Biochemist: The target is a putative regulatory protein of the ArsR family, and the binder is an antibody Fv.

Target: MSMKDAVFSRDPDDVRAEPAPDLRPVEGPEADEDLARLAKALGHPTRVMILRRVRVRDGCTCTELVGELGLAQSTVSEHLRVLREAGLVHASEGEAPRNPYRADVHRLRRLKALVGSL

Starting Fv: VH: EVQLVQSGAEVKKPGESLKISCKGSGYSFRHYNIGWVRQMPGKGLEWMGDINPKNSKIYYSEKFKVQVTISADKSISTAYLQWSSLKASDTAMYYCARIRTYGPPLLDYWGQGTLVTVSS VL: DIVMTQTPLSLSVTPGQPASISCRSSQSLVDDDGVNGLHWYLQKPGQSPQLLIYEASYRYEGVPDRFSGSGSGTDFTLKISRVEAEDVGVYYCMQALERPLTFGQGTKVEIK

Backbone model:
Amino acid sequence: MSMKDAVFSRDPDDVRAEPAPDLRPVEGPEADEDLARLAKALGHPTRVMILRRVRVRDGCTCTELVGELGLAQSTVSEHLRVLREAGLVHASEGEAPRNPYRADVHRLRRLKALVGSL
Amino acid sequence: EVQLVQSGAEVKKPGESLKISCKGSGYSFRHYNIGWVRQMPGKGLEWMGDINPKNSKIYYSEKFKVQVTISADKSISTAYLQWSSLKASDTAMYYCARIRTYGPPLLDYWGQGTLVTVSS
Amino acid sequence: DIVMTQTPLSLSVTPGQPASISCRSSQSLVDDDGVNGLHWYLQKPGQSPQLLIYEASYRYEGVPDRFSGSGSGTDFTLKISRVEAEDVGVYYCMQALERPLTFGQGTKVEIK
């Protein structure tokens, strides 16, 4: 299955709920605040690494990230919290550290557009 | 609060020129493209083209590219659709719409329409 | 140009009953970010078109929850769970993957 087919196959009934896409402009004071918040969330190399791994998978648990990054669970859990509060990742049903995380493709698209509007 | 207000209905003869307008308010005009959509009597919707008022980049449908000119004046938050020589086949309702500039183009707010009637 | 085909072209519905409109594109509408470039509009009699559903499945602000969109790639569906008198008009799907932006032929929904 190609990358397009994998992304294309998302079932609209999938309970991996993502917020509705943000339709607000990518310029102006509200956009600047949004960009600043998103940039702050990515202002740590570990969080960039986590986002890269979560983005390419269909679900990635805190436990898996701990194993792959060689970091304490509390450290990985805190990084996931920062990304989640910025809306860059979402936790699926389950209990930490075993619940899977997924990247928010709409929030990532908005981040790219916000940066591109500078 | 977001509004797109179009100029009034026009009755013209073949060969005459025409420029119709679409004025945006209640939002930052430079942040969105403005597109034009034709609806011939009893027919569906056809995208004609759209313009980015910030940099004046224009996309035209090939069908309309040589028939109309799209322009904008961002200082008065207004976009224009213009014919140099109208034909009877230009009789239609013309809508303007605001278009999101990132992601899939999205026509979220529409003007009230300008009816153009071209007849002898 | 991407061709959009709607079925049915006309639909007569008893008030309170469901309605379903299909939209099919000549090629996949999934973009490089995995987003479906497909929107639904309603044109009520004598009015401008209005946005109902964007990116296949998201309701625009103010749109009642009896409207829902589904599908991905080339096949999309708009559903009205219980049709009301104010829902009459012509429904259009539009692809927004690439310019020229193209609409389906429209589906006229009437109350019988």

Where is the site?

Structural biologist: It centers on a target loop, Ala20 to Glu27, and a helical face bearing Val105, His106, Arg109, Lys112 and Ala113. Numbering is sequential along each chain, without an antibody scheme. All structures and binding effects here are computed rather than measured, so they may be mistaken.

Biochemist: What does light-chain Asp33→Lys do in CDR-L1?

Structural biologist: Predicted binding is reduced, so the starting design remains the reference, our best so far. Aspartate rests against target Arg109 and forms a salt bridge with Lys112. The mutant cannot be placed reliably, plausibly because lysine repels both.

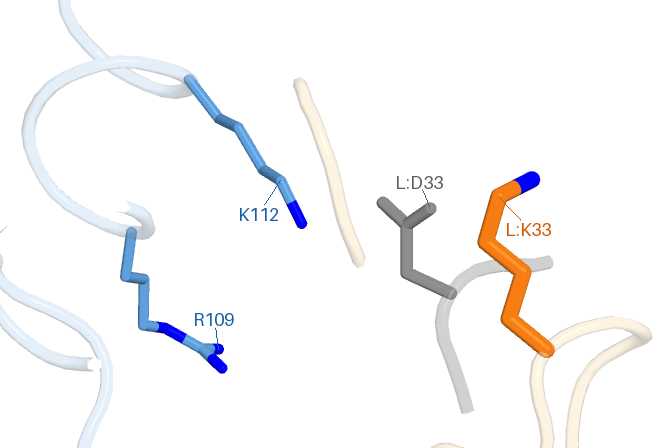
Light-chain Asp33→Lys near target Arg109 and Lys112, with the old side chain gray, the new one orange and target residues blue. In every panel, a dashed line is a polar contact in that particular model; the discussion ignores those that don't recur across predictions.

Biochemist: And light-chain Val30→Leu, in the same loop?

Structural biologist: Predicted binding is essentially unchanged. Neither side chain touches the target consistently, and valine stays.

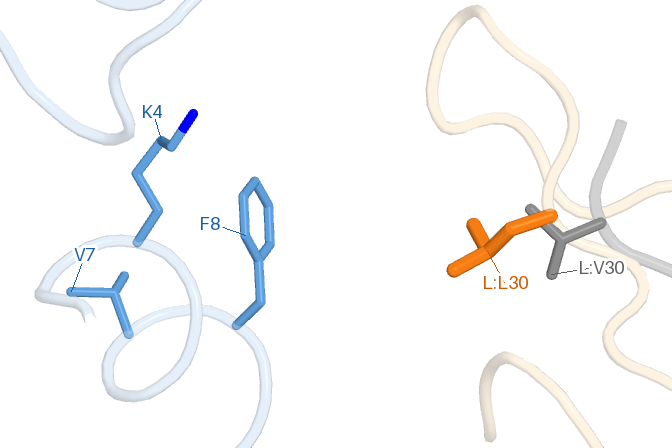
Light-chain Val30→Leu with target Lys4, Val7 and Phe8.

Biochemist: What about light-chain Val35→Ile, also in CDR-L1?

Structural biologist: It is predicted to improve binding and becomes the reference. Valine contacts target His106 and Arg109, while isoleucine also reaches Val105. That extra nonpolar contact may outweigh losses elsewhere, including hydrogen bonds to target Glu27 and His106.

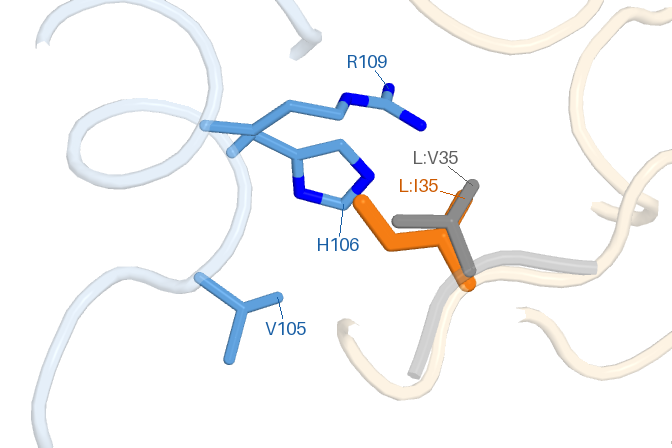
Light-chain Val35→Ile with target Val105, His106 and Arg109, the old binder overlaid on the new pose.

Biochemist: How does light-chain Glu55→Gln fare in CDR-L2?

Structural biologist: It scores far below the reference. Glutamate hydrogen-bonds to target His106 and pairs with Arg109, whereas the mutant has no dependable binding mode. Glutamine is similar in size but neutral, suggesting that the charge matters.

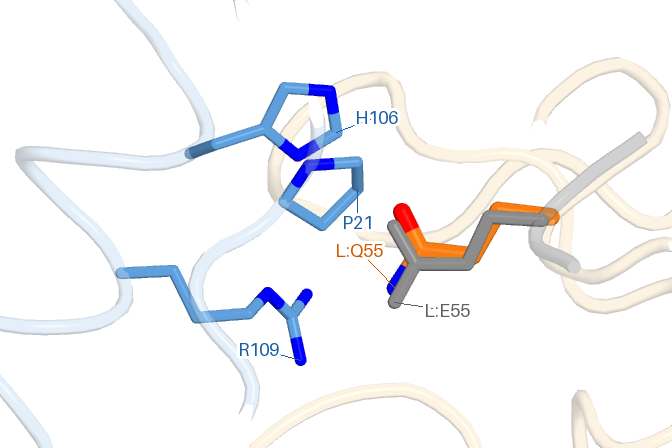
Light-chain Glu55→Gln with target Pro21, His106 and Arg109.

Biochemist: And light-chain Arg59→Thr, further along that loop?

Structural biologist: This mutant scores about level with the reference and is not kept. Neither residue holds a target contact, although the binder shifts and light-chain Asp33 gains a salt bridge to target Arg55.

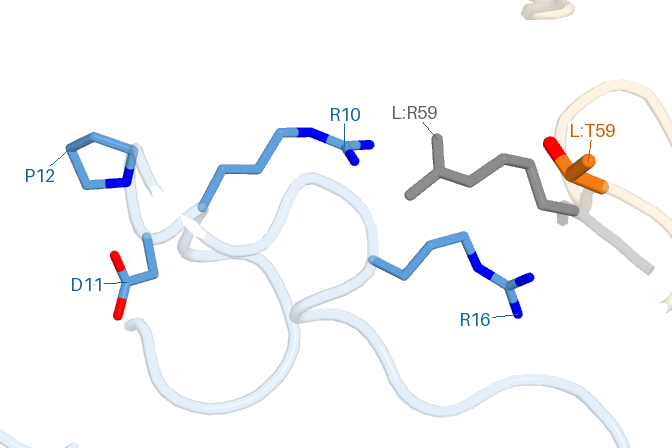
Light-chain Arg59→Thr with target Arg10, Asp11, Pro12 and Arg16.

Biochemist: What about heavy-chain Lys54→Ala in CDR-H2 with Tyr102→Arg in CDR-H3?

Structural biologist: Together they are computed to be strongly unfavorable. Lysine pairs with target Glu27. Tyrosine contacts target Val26 and Ala113 and hydrogen-bonds to Arg110 and the backbone of Asp22 and Arg24. The mutant's placement is uncertain, and neither edit can be blamed alone.

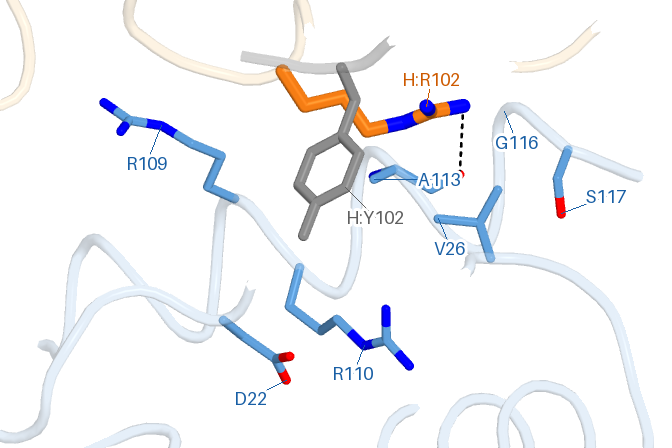
Heavy-chain Tyr102→Arg with target residues including Asp22, Val26, Arg110 and Ala113.

Biochemist: What happens with heavy-chain Gly103→Met in CDR-H3?

Structural biologist: Predicted binding is improved, and methionine is carried forward. Glycine only grazes target Arg109, while methionine lies against Leu23, a plausible hydrophobic gain. The binder shifts, gaining hydrogen bonds to target Glu27 but losing contacts with Pro25 and the salt bridge from heavy-chain Lys54.

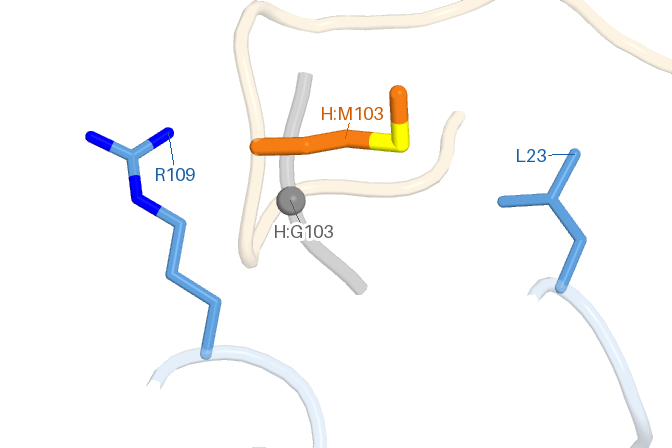
Heavy-chain Gly103→Met with target Leu23 and Arg109.

Biochemist: And light-chain Tyr58→Thr in CDR-L2?

Structural biologist: It is predicted to impair binding severely. Tyrosine covers target Ala20, Pro21 and His106, linking loop and helix. Threonine is probably too short to do that, and no convincing arrangement emerges.

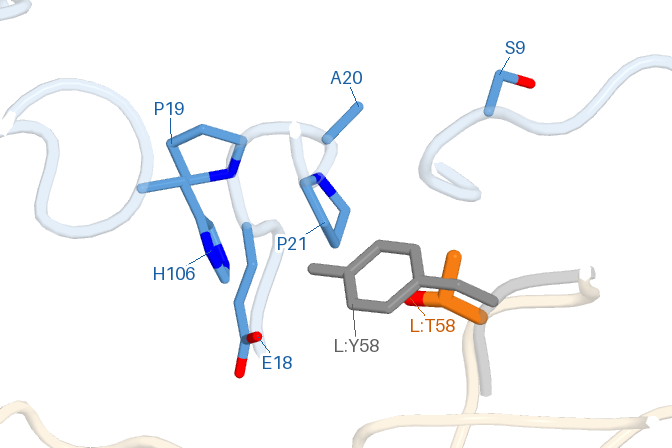
Light-chain Tyr58→Thr with target residues including Ala20, Pro21 and His106.

Biochemist: Suppose CDR-H3 takes heavy-chain Arg100→Leu and Met103→Gly?

Structural biologist: That mutant scores far below the reference. Arginine and methionine both contact target Leu23, and arginine hydrogen-bonds to its backbone. In the shifted complex, leucine scarcely reaches Leu23 and glycine only brushes Arg109. A looser hold on Leu23 may explain the drop.

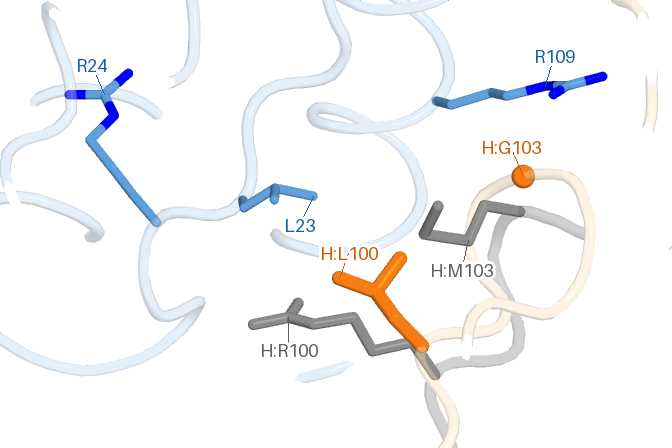
Heavy-chain Arg100→Leu and Met103→Gly with target Leu23, Arg24 and Arg109.

Biochemist: What about heavy-chain Arg100→Ile with light-chain Ile35→Val?

Structural biologist: Predicted binding is reduced. The new isoleucine keeps contact with target Leu23, but its side chain cannot supply arginine's hydrogen bond. Valine only skims target Val105, His106 and Arg109. Either loss could contribute.

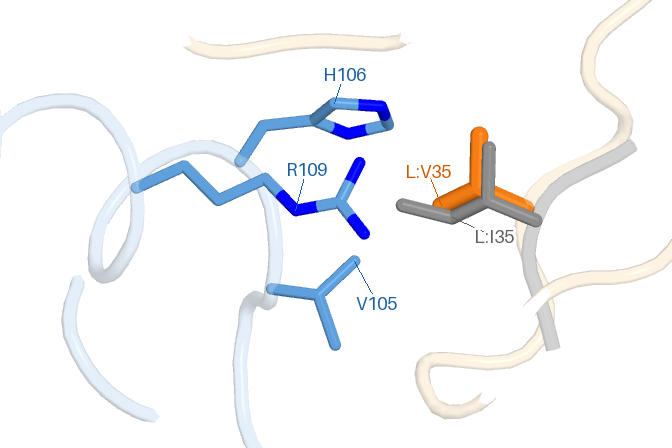
Light-chain Ile35→Val with target Val105, His106 and Arg109.

Biochemist: How does light-chain Asp31→Tyr fare in CDR-L1?

Structural biologist: It is computed to be highly unfavorable. In the reference, aspartate forms a salt bridge with target Arg109. A bulky neutral ring cannot replace that pairing, which may be why the mutant has no reliable placement.

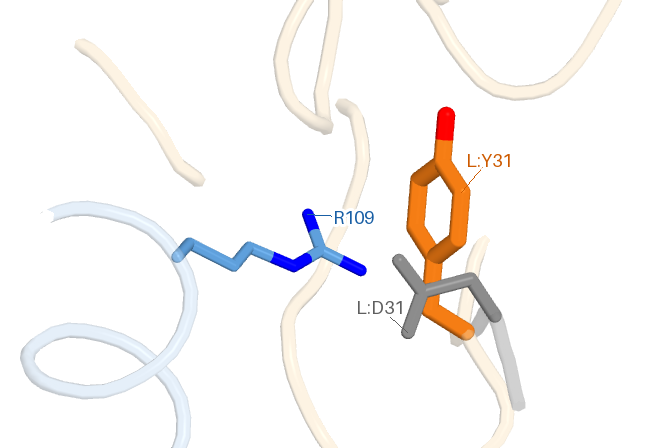
Light-chain Asp31→Tyr with target Arg109, the mutant overlaid on the earlier design's pose.

Biochemist: And heavy-chain Tyr102→Trp with light-chain Asn36→Asp in CDR-L1?

Structural biologist: The pair scores above the reference, and both edits are kept. Tyrosine contacts target Lys112 and Ala113. With the binder repositioned, tryptophan lies along target Leu23 through Val26 and hydrogen-bonds to the backbone of Leu23 and Arg24. The heavy chain also regains its earlier Pro25 contacts and its Lys54 salt bridge, while losing some others. Neither light-chain residue steadily meets the target, but the edits' contributions are not separated.

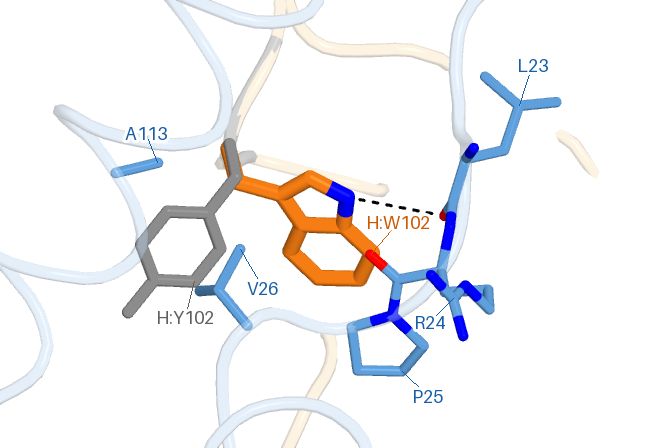
Heavy-chain Tyr102→Trp with target Leu23 through Val26 and Ala113, the old binder overlaid on the new pose.

Biochemist: What do heavy-chain Met103→Asp and light-chain Ile35→Gln do?

Structural biologist: Predicted binding is sharply reduced. Methionine contacts target Leu23, and isoleucine contacts Val105, His106 and Arg109. Polar replacements probably suit these patches poorly, though the mutant's placement is too uncertain to assign contacts.

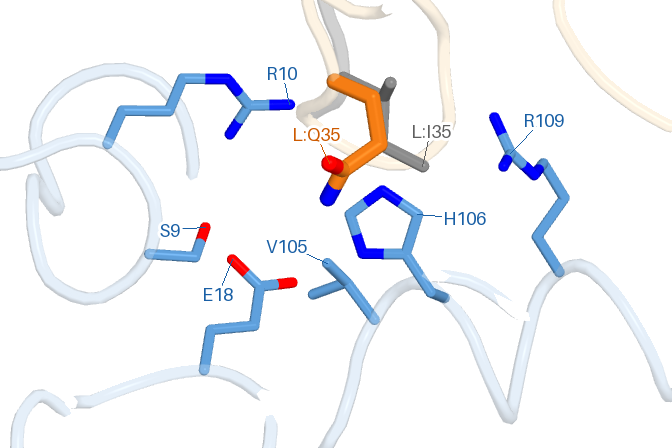
Light-chain Ile35→Gln with target residues including Val105, His106 and Arg109, the mutant overlaid on the earlier design's pose.

Biochemist: And heavy-chain Arg100→Asn with light-chain Asp36→Tyr?

Structural biologist: They are predicted to impair binding. Asparagine loses arginine's backbone hydrogen bond to target Leu23 and hardly reaches it, while tyrosine hydrogen-bonds to the backbone of target Ala6. As the binder moves, heavy-chain Trp102 also leaves Leu23, and light-chain Asp31 and Asp33 replace Glu55 in pairing with target Arg109. The gains apparently fail to compensate.

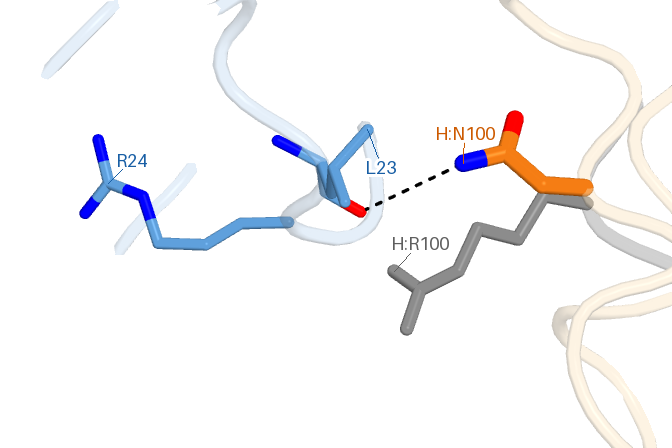
Heavy-chain Arg100→Asn with target Leu23 and Arg24.

Biochemist: What about heavy-chain His31→Tyr in CDR-H1 with heavy-chain Met103→Asp?

Structural biologist: This mutant scores far below the reference. Tyrosine keeps histidine's contact with target Glu27 but not Pro25. Aspartate pairs with target Arg109, as do light-chain Asp31 and Asp33, yet heavy-chain positions 100, 102 and 103 all lose interactions with target Leu23. Extra salt bridges seem a poor trade for that grip.

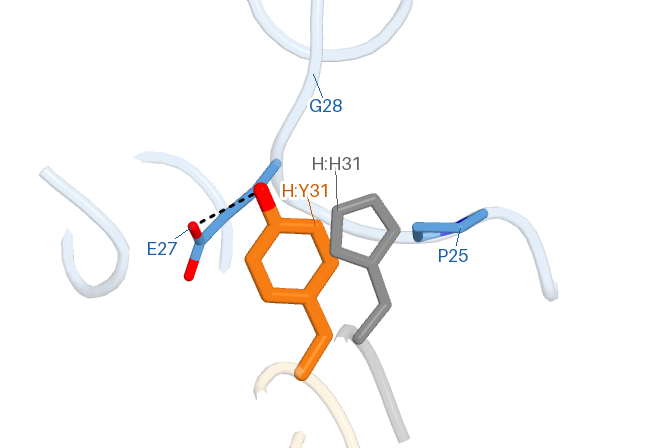
Heavy-chain His31→Tyr with target Pro25, Glu27 and Gly28.

Biochemist: And light-chain Ile35→Ser alone?

Structural biologist: It is computed to be very unfavorable. The binder shifts, and serine offers a hydrogen bond to target Arg109 in place of isoleucine's packing across Val105, His106 and Arg109. Nonpolar bulk appears to matter more here.

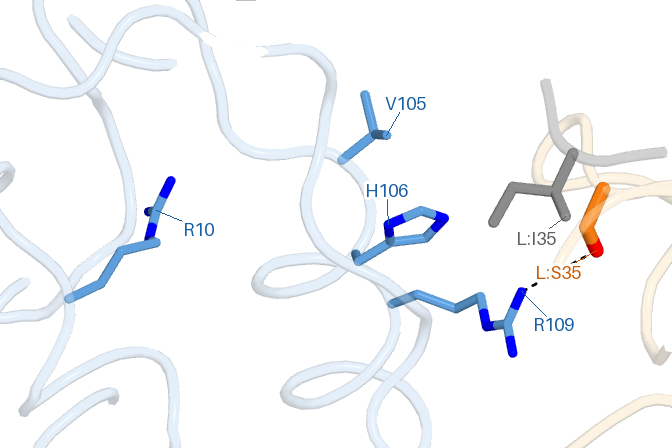
Light-chain Ile35→Ser with target Arg10, Val105, His106 and Arg109.

Biochemist: What does heavy-chain Asn52→Asp do in CDR-H2?

Structural biologist: Predicted binding is about the same. Neither residue makes a lasting target contact, and asparagine stays.

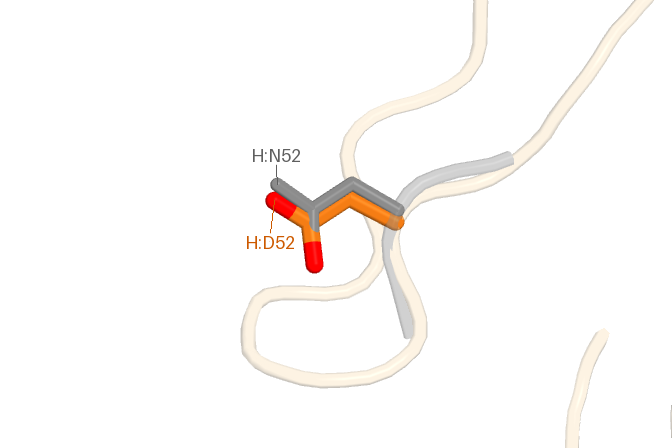
Heavy-chain Asn52→Asp, with no target residue close enough to draw.

Biochemist: Which design is best overall?

Structural biologist: The one carrying heavy-chain Tyr102→Trp and Gly103→Met with light-chain Val35→Ile and Asn36→Asp. Its predicted binding is greatly improved over the start, with moderate confidence in the modelled interface.

Final Fv: VH: EVQLVQSGAEVKKPGESLKISCKGSGYSFRHYNIGWVRQMPGKGLEWMGDINPKNSKIYYSEKFKVQVTISADKSISTAYLQWSSLKASDTAMYYCARIRTWMPPLLDYWGQGTLVTVSS VL: DIVMTQTPLSLSVTPGQPASISCRSSQSLVDDDGIDGLHWYLQKPGQSPQLLIYEASYRYEGVPDRFSGSGSGTDFTLKISRVEAEDVGVYYCMQALERPLTFGQGTKVEIK

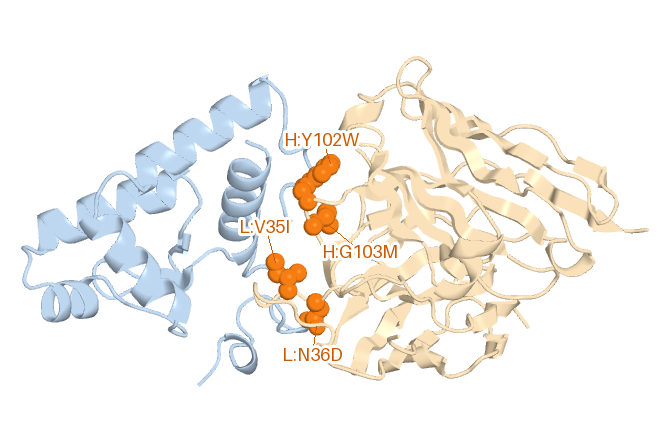
The final complex, with the target pale blue, the binder pale orange and side chains that differ from the start as orange spheres.

Biochemist: So what does this target want from a binder?

Structural biologist: On the target loop, the predictions favor enclosing Leu23 and hydrogen-bonding to the backbone, using long, polar-tipped Arg100, aromatic Trp102 and hydrophobic Met103 of the heavy chain. Tryptophan's benefit is seen only alongside light-chain Asp36. Nearby, the rings of heavy-chain His31 and Tyr32 meet target Pro25, while positive heavy-chain Arg30 and Lys54 pair with target Glu27.

On the helical face, they favor light-chain residues: branched, nonpolar Ile35, aromatic Tyr58, and acidic Asp33 and Glu55 opposite target Lys112 and Arg109. Light-chain Asp31 also seems worth keeping, although its salt bridge comes and goes. They argue against neutralizing or reversing those charges, shrinking light-chain Tyr58, making light-chain position 35 smaller or polar, and giving up target Leu23 for extra salt bridges.